Minibinder mutations against the bacterial fibril biogenesis regulator DifC

Target sequence, DifC: MRHVIFRVEKERYGLPLSAVREVVVPPERFTRVPRAPLAITGVMNLRGRVVTVVELRQLLSLPEGPTPPGRVVLLDRGRRDLGLLVTDVDGIEAVERVSTAPGKMTPAIRGVARLGGLGVTVLDPEGLDAAVVALFTHSK

Starting binder sequence: MSPEEITRLAFELYRALQSRDLSREEVEEIYRILKRDFPDFVPPDGLDIDDTDELIDYMAEFLADYILEQLQ

Predicted complex (target, then binder):
Amino acid sequence: MRHVIFRVEKERYGLPLSAVREVVVPPERFTRVPRAPLAITGVMNLRGRVVTVVELRQLLSLPEGPTPPGRVVLLDRGRRDLGLLVTDVDGIEAVERVSTAPGKMTPAIRGVARLGGLGVTVLDPEGLDAAVVALFTHSK
Amino acid sequence: MSPEEITRLAFELYRALQSRDLSREEVEEIYRILKRDFPDFVPPDGLDIDDTDELIDYMAEFLADYILEQLQ
């Protein structure tokens, strides 16, 4: 199955291509949402639609890094307008075998795969959506 | 249509083809859209367009490759 391959810093991630609505360049500035969880970078206006943008690093509790994000990956989640802020999008690759990642599994992580001898963390679209919803139900 | 609009259409059509919810009539409409709006879509002579699953698979792979080229 074809996956969009992207990075947060040097770490590779994948989402099924069918889970992606589009990939865009982030605006120069996001509109901040007062009192929003840290992982919510803000909102952006995309052709008249308000898109909530989440930084994937924060959503997955990953360490901060020096590389500024350069892409927004919009998820196709029905009527939700949700985007992932990532470092860059590397391309589209076929991913056939996804193995469990012992010690690293969350609902947002489907597993790991290898592409050209390199590891890729394959994300679960439903698990990502649930993780975002959980941010608003738990003030932490 | 602008290149950005065509690319958004490609994402939409790819998602539709990967669903298992299309009628034959809907698959044929997507085929007509590809022939009209995607100049590089030239189905091979060996493609059995009467085989709905084969047509879906071919069109989905074309759209995935098209999207890849736009992301670069």

All structures and binding effects described here are computed predictions, and none is an experimental measurement.

Round 1 makes p.Glu12Arg + p.Gln18Lys in helix 1 of the binder. Glu12 has no lasting contact with DifC, while Gln18 rests against target Ser18. After these mutations, the binder is predicted to gain affinity over the starting design, and the variant becomes the running best. Lys18 still rests on Ser18 and Arg12 finds no steady partner, so the contacts do not explain the gain, and neither mutation can be credited alone.

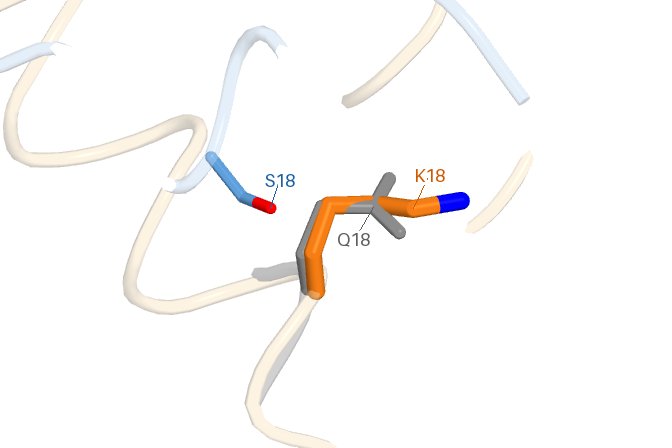
Binder p.Gln18Lys beside target Ser18, with the old side chain in gray, the new one in orange and the target in blue. Here and below, any dashes link polar atoms that lie close in one sampled model; the description keeps to bonds found in a majority of the models.

Round 2 tries p.Arg8Val + p.Arg15Gln, also in helix 1. Arg8 lies against target Glu22 and the like-charged Arg47. Arg15 touches target Ser18 and Arg21, forms a salt bridge with Asp76 and hydrogen-bonds to the backbone of Val20. Predicted binding is far down against the running best. The variant cannot be placed reliably on DifC. Losing the salt bridge is a plausible cause, though either mutation may contribute.

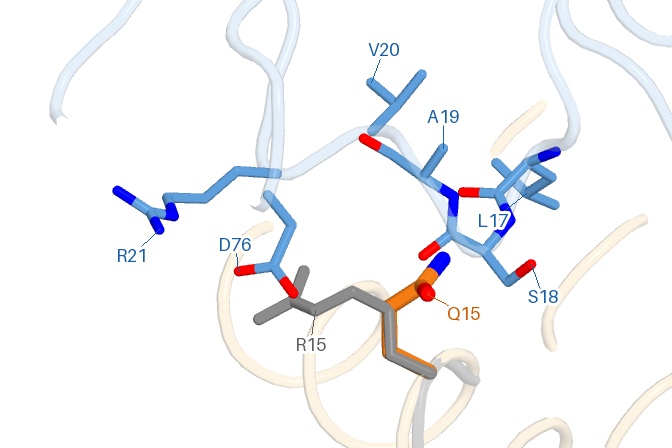
Binder p.Arg15Gln, overlaid on the earlier pose, near target Ser18, Val20 and Asp76.

Round 3 tests p.Arg15Ser + p.Ala64Tyr, replacing the partner of target Asp76 and a helix 3 alanine that sits against target Arg2. Swap these in and the binder is expected to end up much weaker. No dependable bound structure emerges. Serine is probably too short to stand in for arginine, and the tyrosine ring may crowd Arg2.

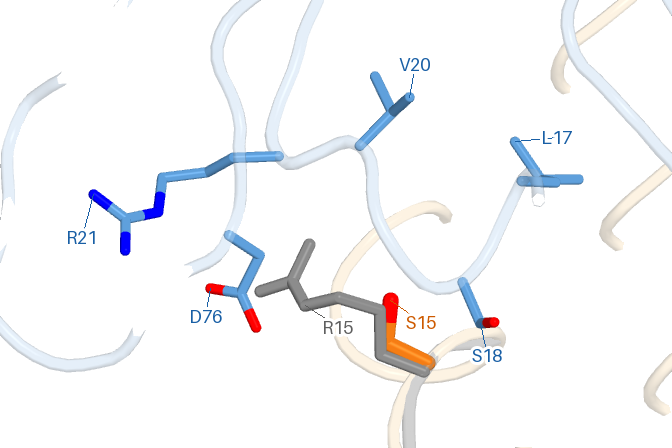
Binder p.Arg15Ser, overlaid on the earlier pose, near target Ser18, Val20 and Asp76.

Round 4 makes p.Arg15Leu + p.Glu61His, where the old residues form salt bridges to target Asp76 and, from helix 3, target Arg2. After this pair, the binder shows a large predicted loss in affinity. Its position on DifC becomes uncertain, perhaps because both helices give up a charge pairing at once.

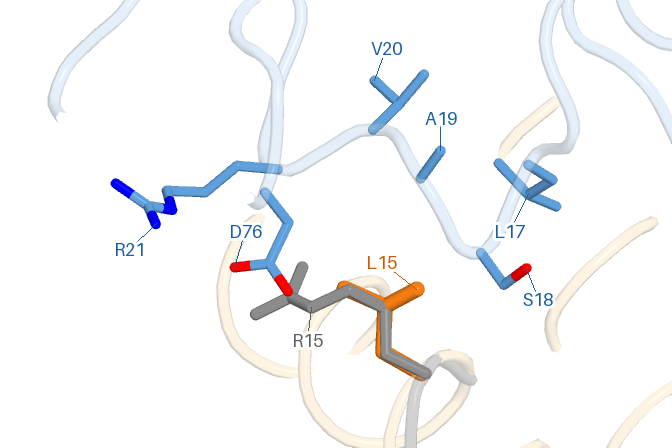
Binder p.Arg15Leu, overlaid on the earlier pose, near target Val20, Arg21 and Asp76.

Round 5 tries p.Leu68Val in helix 3, where leucine lies against target Gly91 and Ile92. Modelled binding is sharply down against the running best. Val68 keeps Ile92 but loses Gly91, and binder Lys18 comes away from target Ser18. The shorter side chain seems to surrender packing while offering no new interaction in exchange.

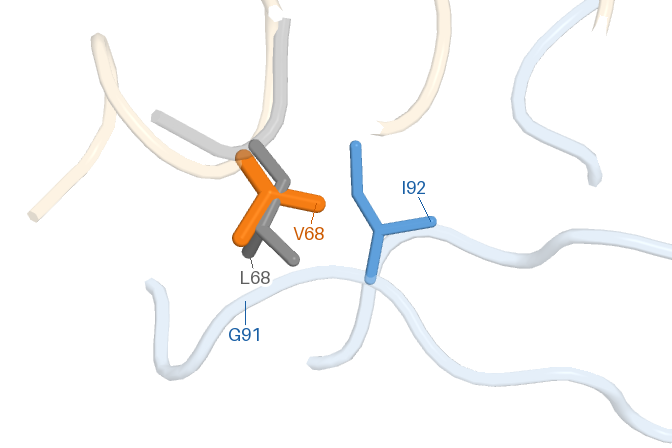
Binder p.Leu68Val beside target Gly91 and Ile92.

Round 6 tests p.Ala16Glu at a helix 1 position with no consistent target contact. Swap it in and the binder ends up stronger in the prediction, so Glu16 joins Arg12 and Lys18 in the running best. The glutamate has no steady partner on DifC either, and the contacts leave this gain unexplained.

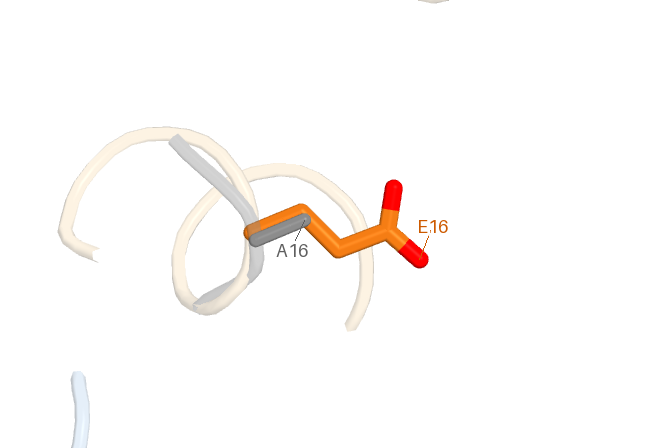
Binder p.Ala16Glu, with no target residue close enough to draw.

Round 7 makes p.Arg15His + p.Ala64Ser. Arg15 engages target Ser18, Asp76 and the Val20 backbone, and Ala64 touches target Arg2. After these mutations, computed affinity falls far below the running best. There is no trustworthy complex to inspect. Histidine is shorter than arginine and mostly neutral, which could weaken the pairing with Asp76, but the serine's share is unknown.

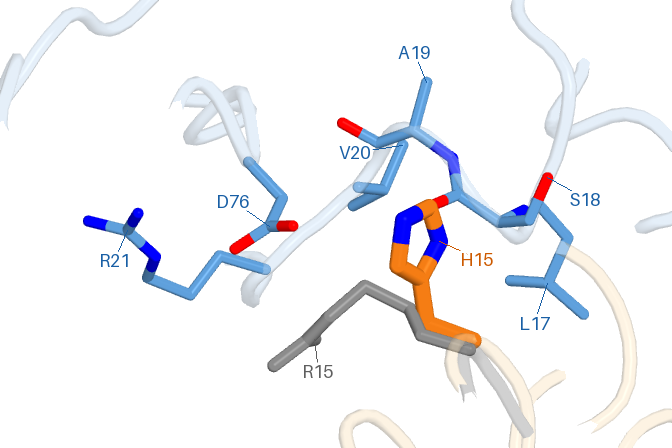
Binder p.Arg15His, overlaid on the earlier pose, near target Ser18, Val20 and Asp76.

Round 8 tries p.Glu61Met alone, at the helix 3 salt bridge to target Arg2. Predicted binding is far down, and the binder has no well-defined placement. Methionine offers neither a negative charge nor a good hydrogen-bond acceptor, which suggests that Arg2 needs a polar partner here.

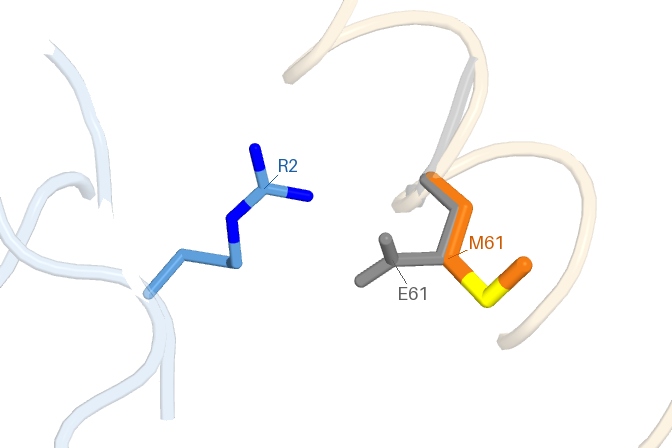
Binder p.Glu61Met, overlaid on the earlier pose, near target Arg2.

Round 9 tests p.Arg20Gly in a binder loop, where the arginine makes no sustained contact with DifC. With glycine swapped in, the design is expected to bind much like the running best, and the mutation is not kept. Gly20 has no regular partner either, and binder Lys18 loses target Ser18. Neither the loop side chain nor that contact appears to matter much.

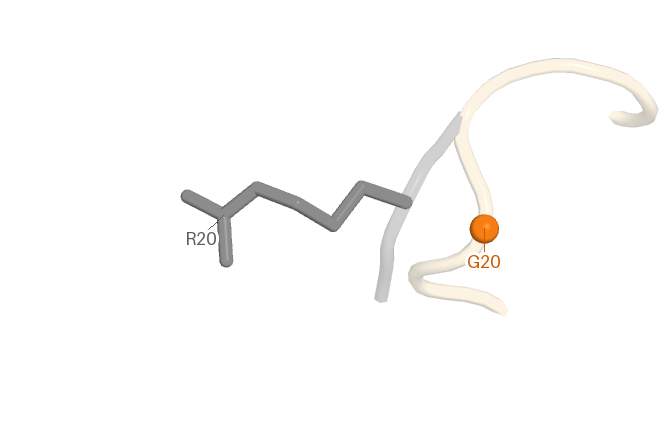
Binder p.Arg20Gly, with no target residue close enough to draw.

Round 10 makes p.Phe11Trp + p.Leu71Tyr. Phe11 in helix 1 nestles among target Leu17, Val20, Arg21 and Glu22, while Leu71 in helix 3 meets target Val23 and Ile92. After the pair, the binder shows a large modelled loss in affinity. No convincing bound arrangement is found. One or both of the larger rings may overfill these mostly nonpolar contacts.

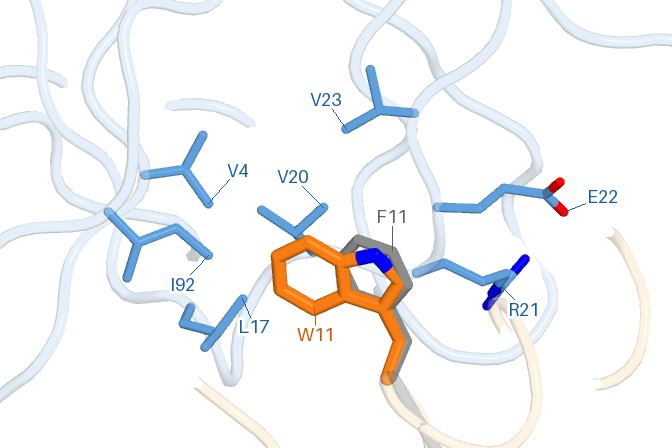
Binder p.Phe11Trp, overlaid on the earlier pose, among target Leu17, Val20, Arg21 and Glu22.

Round 11 tries p.Leu68Asp, replacing the helix 3 leucine that covers target Gly91 and Ile92. Predicted binding is up, and Asp68 is carried into the running best. It still touches Ile92 and now hydrogen-bonds to that residue's backbone. Elsewhere, binder Arg15 gains packing and a backbone hydrogen bond with target Arg21, and binder Gln72 bonds to the backbone of target Asp90. The target strand apparently has a backbone NH available, which a carboxylate can use and leucine or valine cannot.

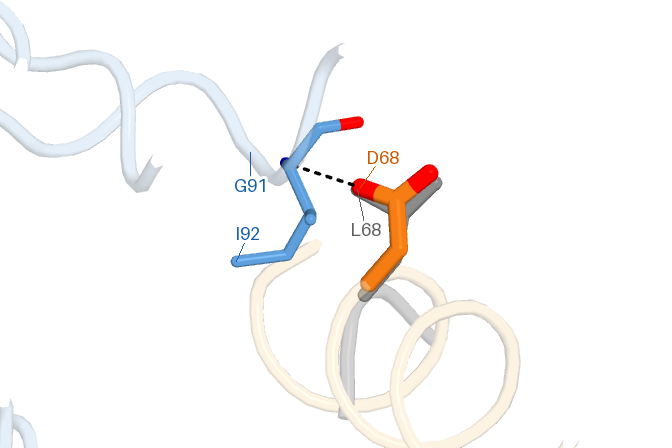
Binder p.Leu68Asp beside target Gly91 and Ile92.

Round 12 tests p.Leu71Val at the end of helix 3, where leucine now touches target Val23, Gly91 and Ile92. Swap it in and computed binding ends up about level with the running best, so Leu71 stays. Val71 trades target Gly91 for Val89, and the new backbone bonds to target Arg21 and Asp90 disappear. This patch seems to accept either aliphatic side chain, and those bonds may add little.

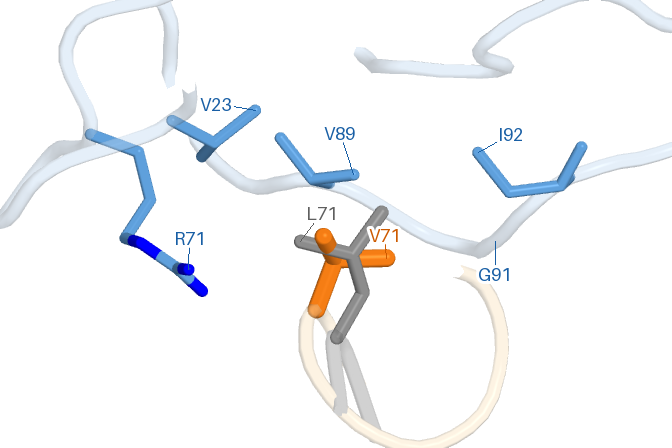
Binder p.Leu71Val among target Val23, Val89, Gly91 and Ile92.

Round 13 makes p.Arg15Val alone. The helix 1 arginine touches target Ser18, pairs with Asp76 and bonds to the backbones of Val20 and Arg21. After the mutation, the binder is predicted to lose affinity relative to the running best. Val15 still touches Ser18 and Asp76 but makes no salt bridge or hydrogen bond. Arginine's polar interactions therefore seem to outweigh any repulsion from target Arg21.

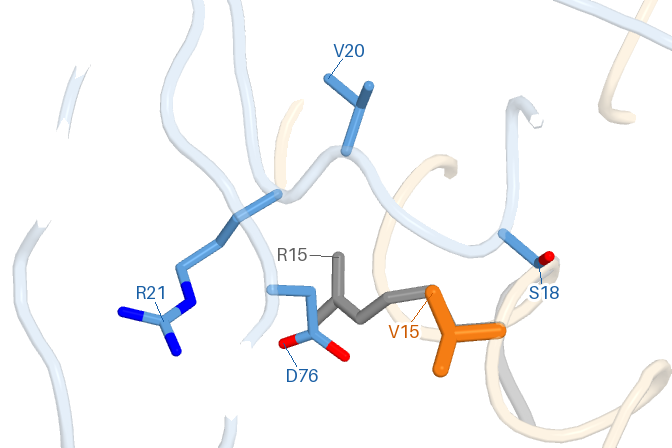
Binder p.Arg15Val near target Ser18, Val20, Arg21 and Asp76.

Round 14 tries p.Phe11Glu + p.Asp65Trp. Phe11 covers the patch around target Leu17 and Val20, and Asp65 in helix 3 forms a salt bridge with target Arg2. Modelled binding is far down against the running best. The variant has no reliable position on DifC. Burying a charge and removing a salt bridge could each be costly, and this round cannot separate them.

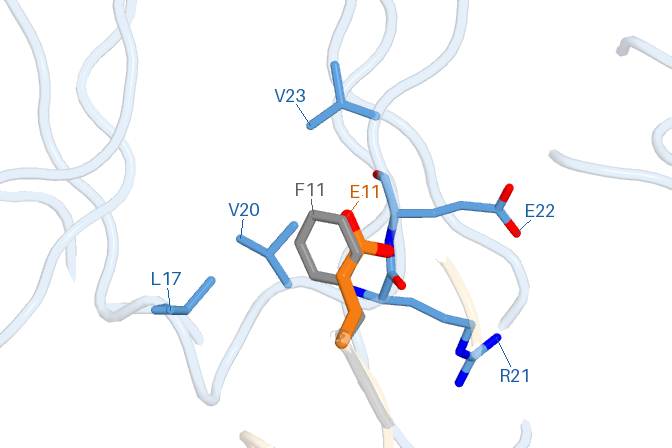
Binder p.Phe11Glu, overlaid on the earlier pose, among target Leu17, Val20, Arg21 and Glu22.

Round 15 tests p.Arg8Phe in helix 1, where arginine lies along target Glu22 and Arg47. Swap in phenylalanine and the binder is expected to end up weaker. Phe8 keeps only the Glu22 contact. Relief from the like charge of Arg47 apparently does not repay the lost packing, and arginine may also benefit from the nearby negative charge of Glu22.

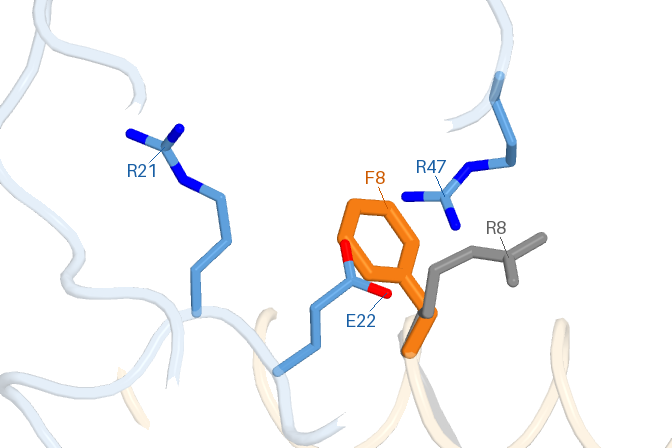
Binder p.Arg8Phe near target Arg21, Glu22 and Arg47.

Round 16 makes p.Phe11Asp alone, replacing the ring that sits against target Leu17, Val20, Arg21 and Glu22. After this mutation, predicted affinity drops steeply. The bound arrangement is unresolved. A short, charged side chain probably cannot cover the nonpolar surface and may be repelled by Glu22, which also fits the glutamate variant in round 14.

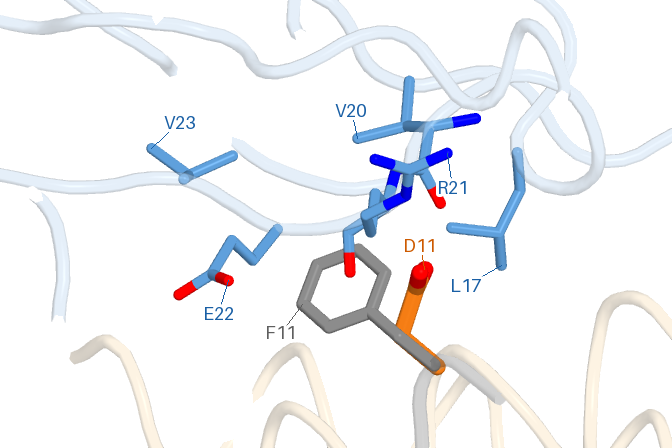
Binder p.Phe11Asp, overlaid on the earlier pose, among target Leu17, Val20, Arg21 and Glu22.

Round 17 tries p.Glu61Ser at the helix 3 salt bridge to target Arg2. Computed binding is essentially flat against the running best, and Glu61 is retained. Ser61 hydrogen-bonds to Arg2, so a neutral polar partner may be enough. That would explain the contrast with methionine, although round 8 lacks Asp68 and is not an exact comparison.

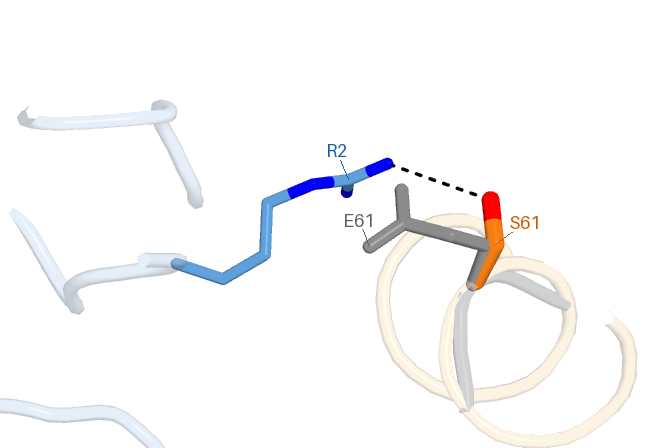
Binder p.Glu61Ser beside target Arg2.

Round 18 tests p.Arg15His + p.Glu61Arg, changing the salt-bridge partners of target Asp76 and Arg2. Swap both in and the binder is predicted to end up weaker. His15 hydrogen-bonds to target Asp76 and the Ser18 backbone, but the salt bridge and the Val20 and Arg21 backbone bonds are gone. Arg61 puts a positive charge beside Arg2, and binder Leu71 picks up target Val89. Weaker pairing and new repulsion may both contribute.

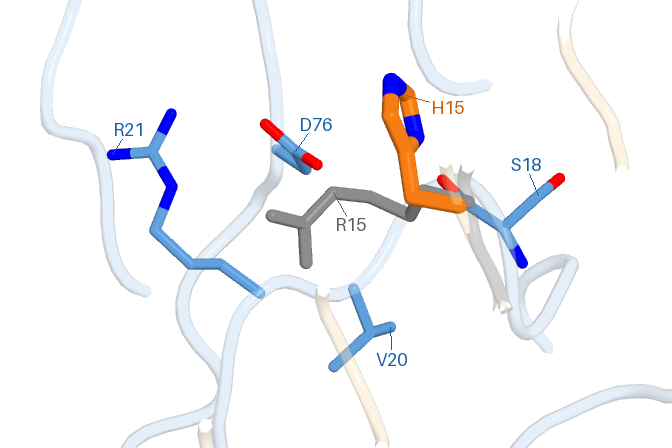
Binder p.Arg15His near target Ser18, Val20, Arg21 and Asp76.

The overall best is the round 11 design, which carries p.Glu12Arg + p.Ala16Glu + p.Gln18Lys + p.Leu68Asp. It is predicted to bind far better than the start, with a confidently modelled interface.

Final binder sequence: MSPEEITRLAFRLYRELKSRDLSREEVEEIYRILKRDFPDFVPPDGLDIDDTDELIDYMAEFLADYIDEQLQ

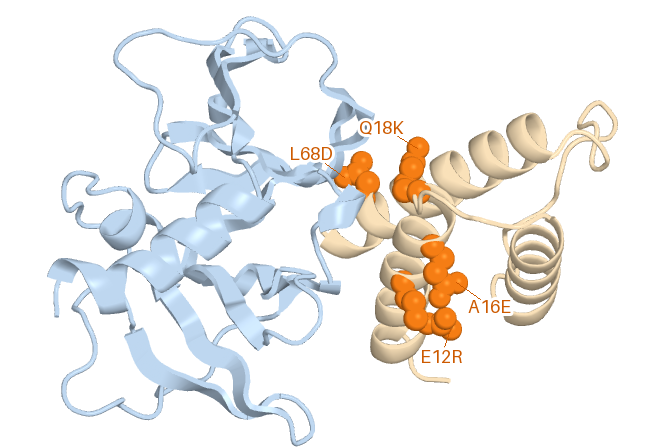
The final complex, with DifC in pale blue, the binder in pale orange and side chains that differ from the start as orange spheres.

The predictions favor a binder that meets DifC with helices 1 and 3. In helix 1, they favor Phe11 over target Leu17 and Val20, Arg15 reaching target Asp76 and the Val20 and Arg21 backbones, and Arg8 along target Glu22 and Arg47. In helix 3, they favor an acidic or hydrogen-bond-accepting residue at 61 facing target Arg2, aspartate at 68 for the target Ile92 backbone, and leucine or valine at 71 against target Val23. Binder Tyr14, Ala64, Asp65 and Ile67 also line the interface, but no round isolates their roles. Glu16 and the combination of Arg12 and Lys18 help for reasons the contacts do not show.

The clearest things to avoid on the binder, according to the predictions, are an acid at 11, loss of the arginine at 15, phenylalanine at 8, methionine at 61 and valine at 68. Larger rings at 11, 64, 65 or 71 and a positive charge at 61 also look unfavorable, though that evidence comes only from paired mutations.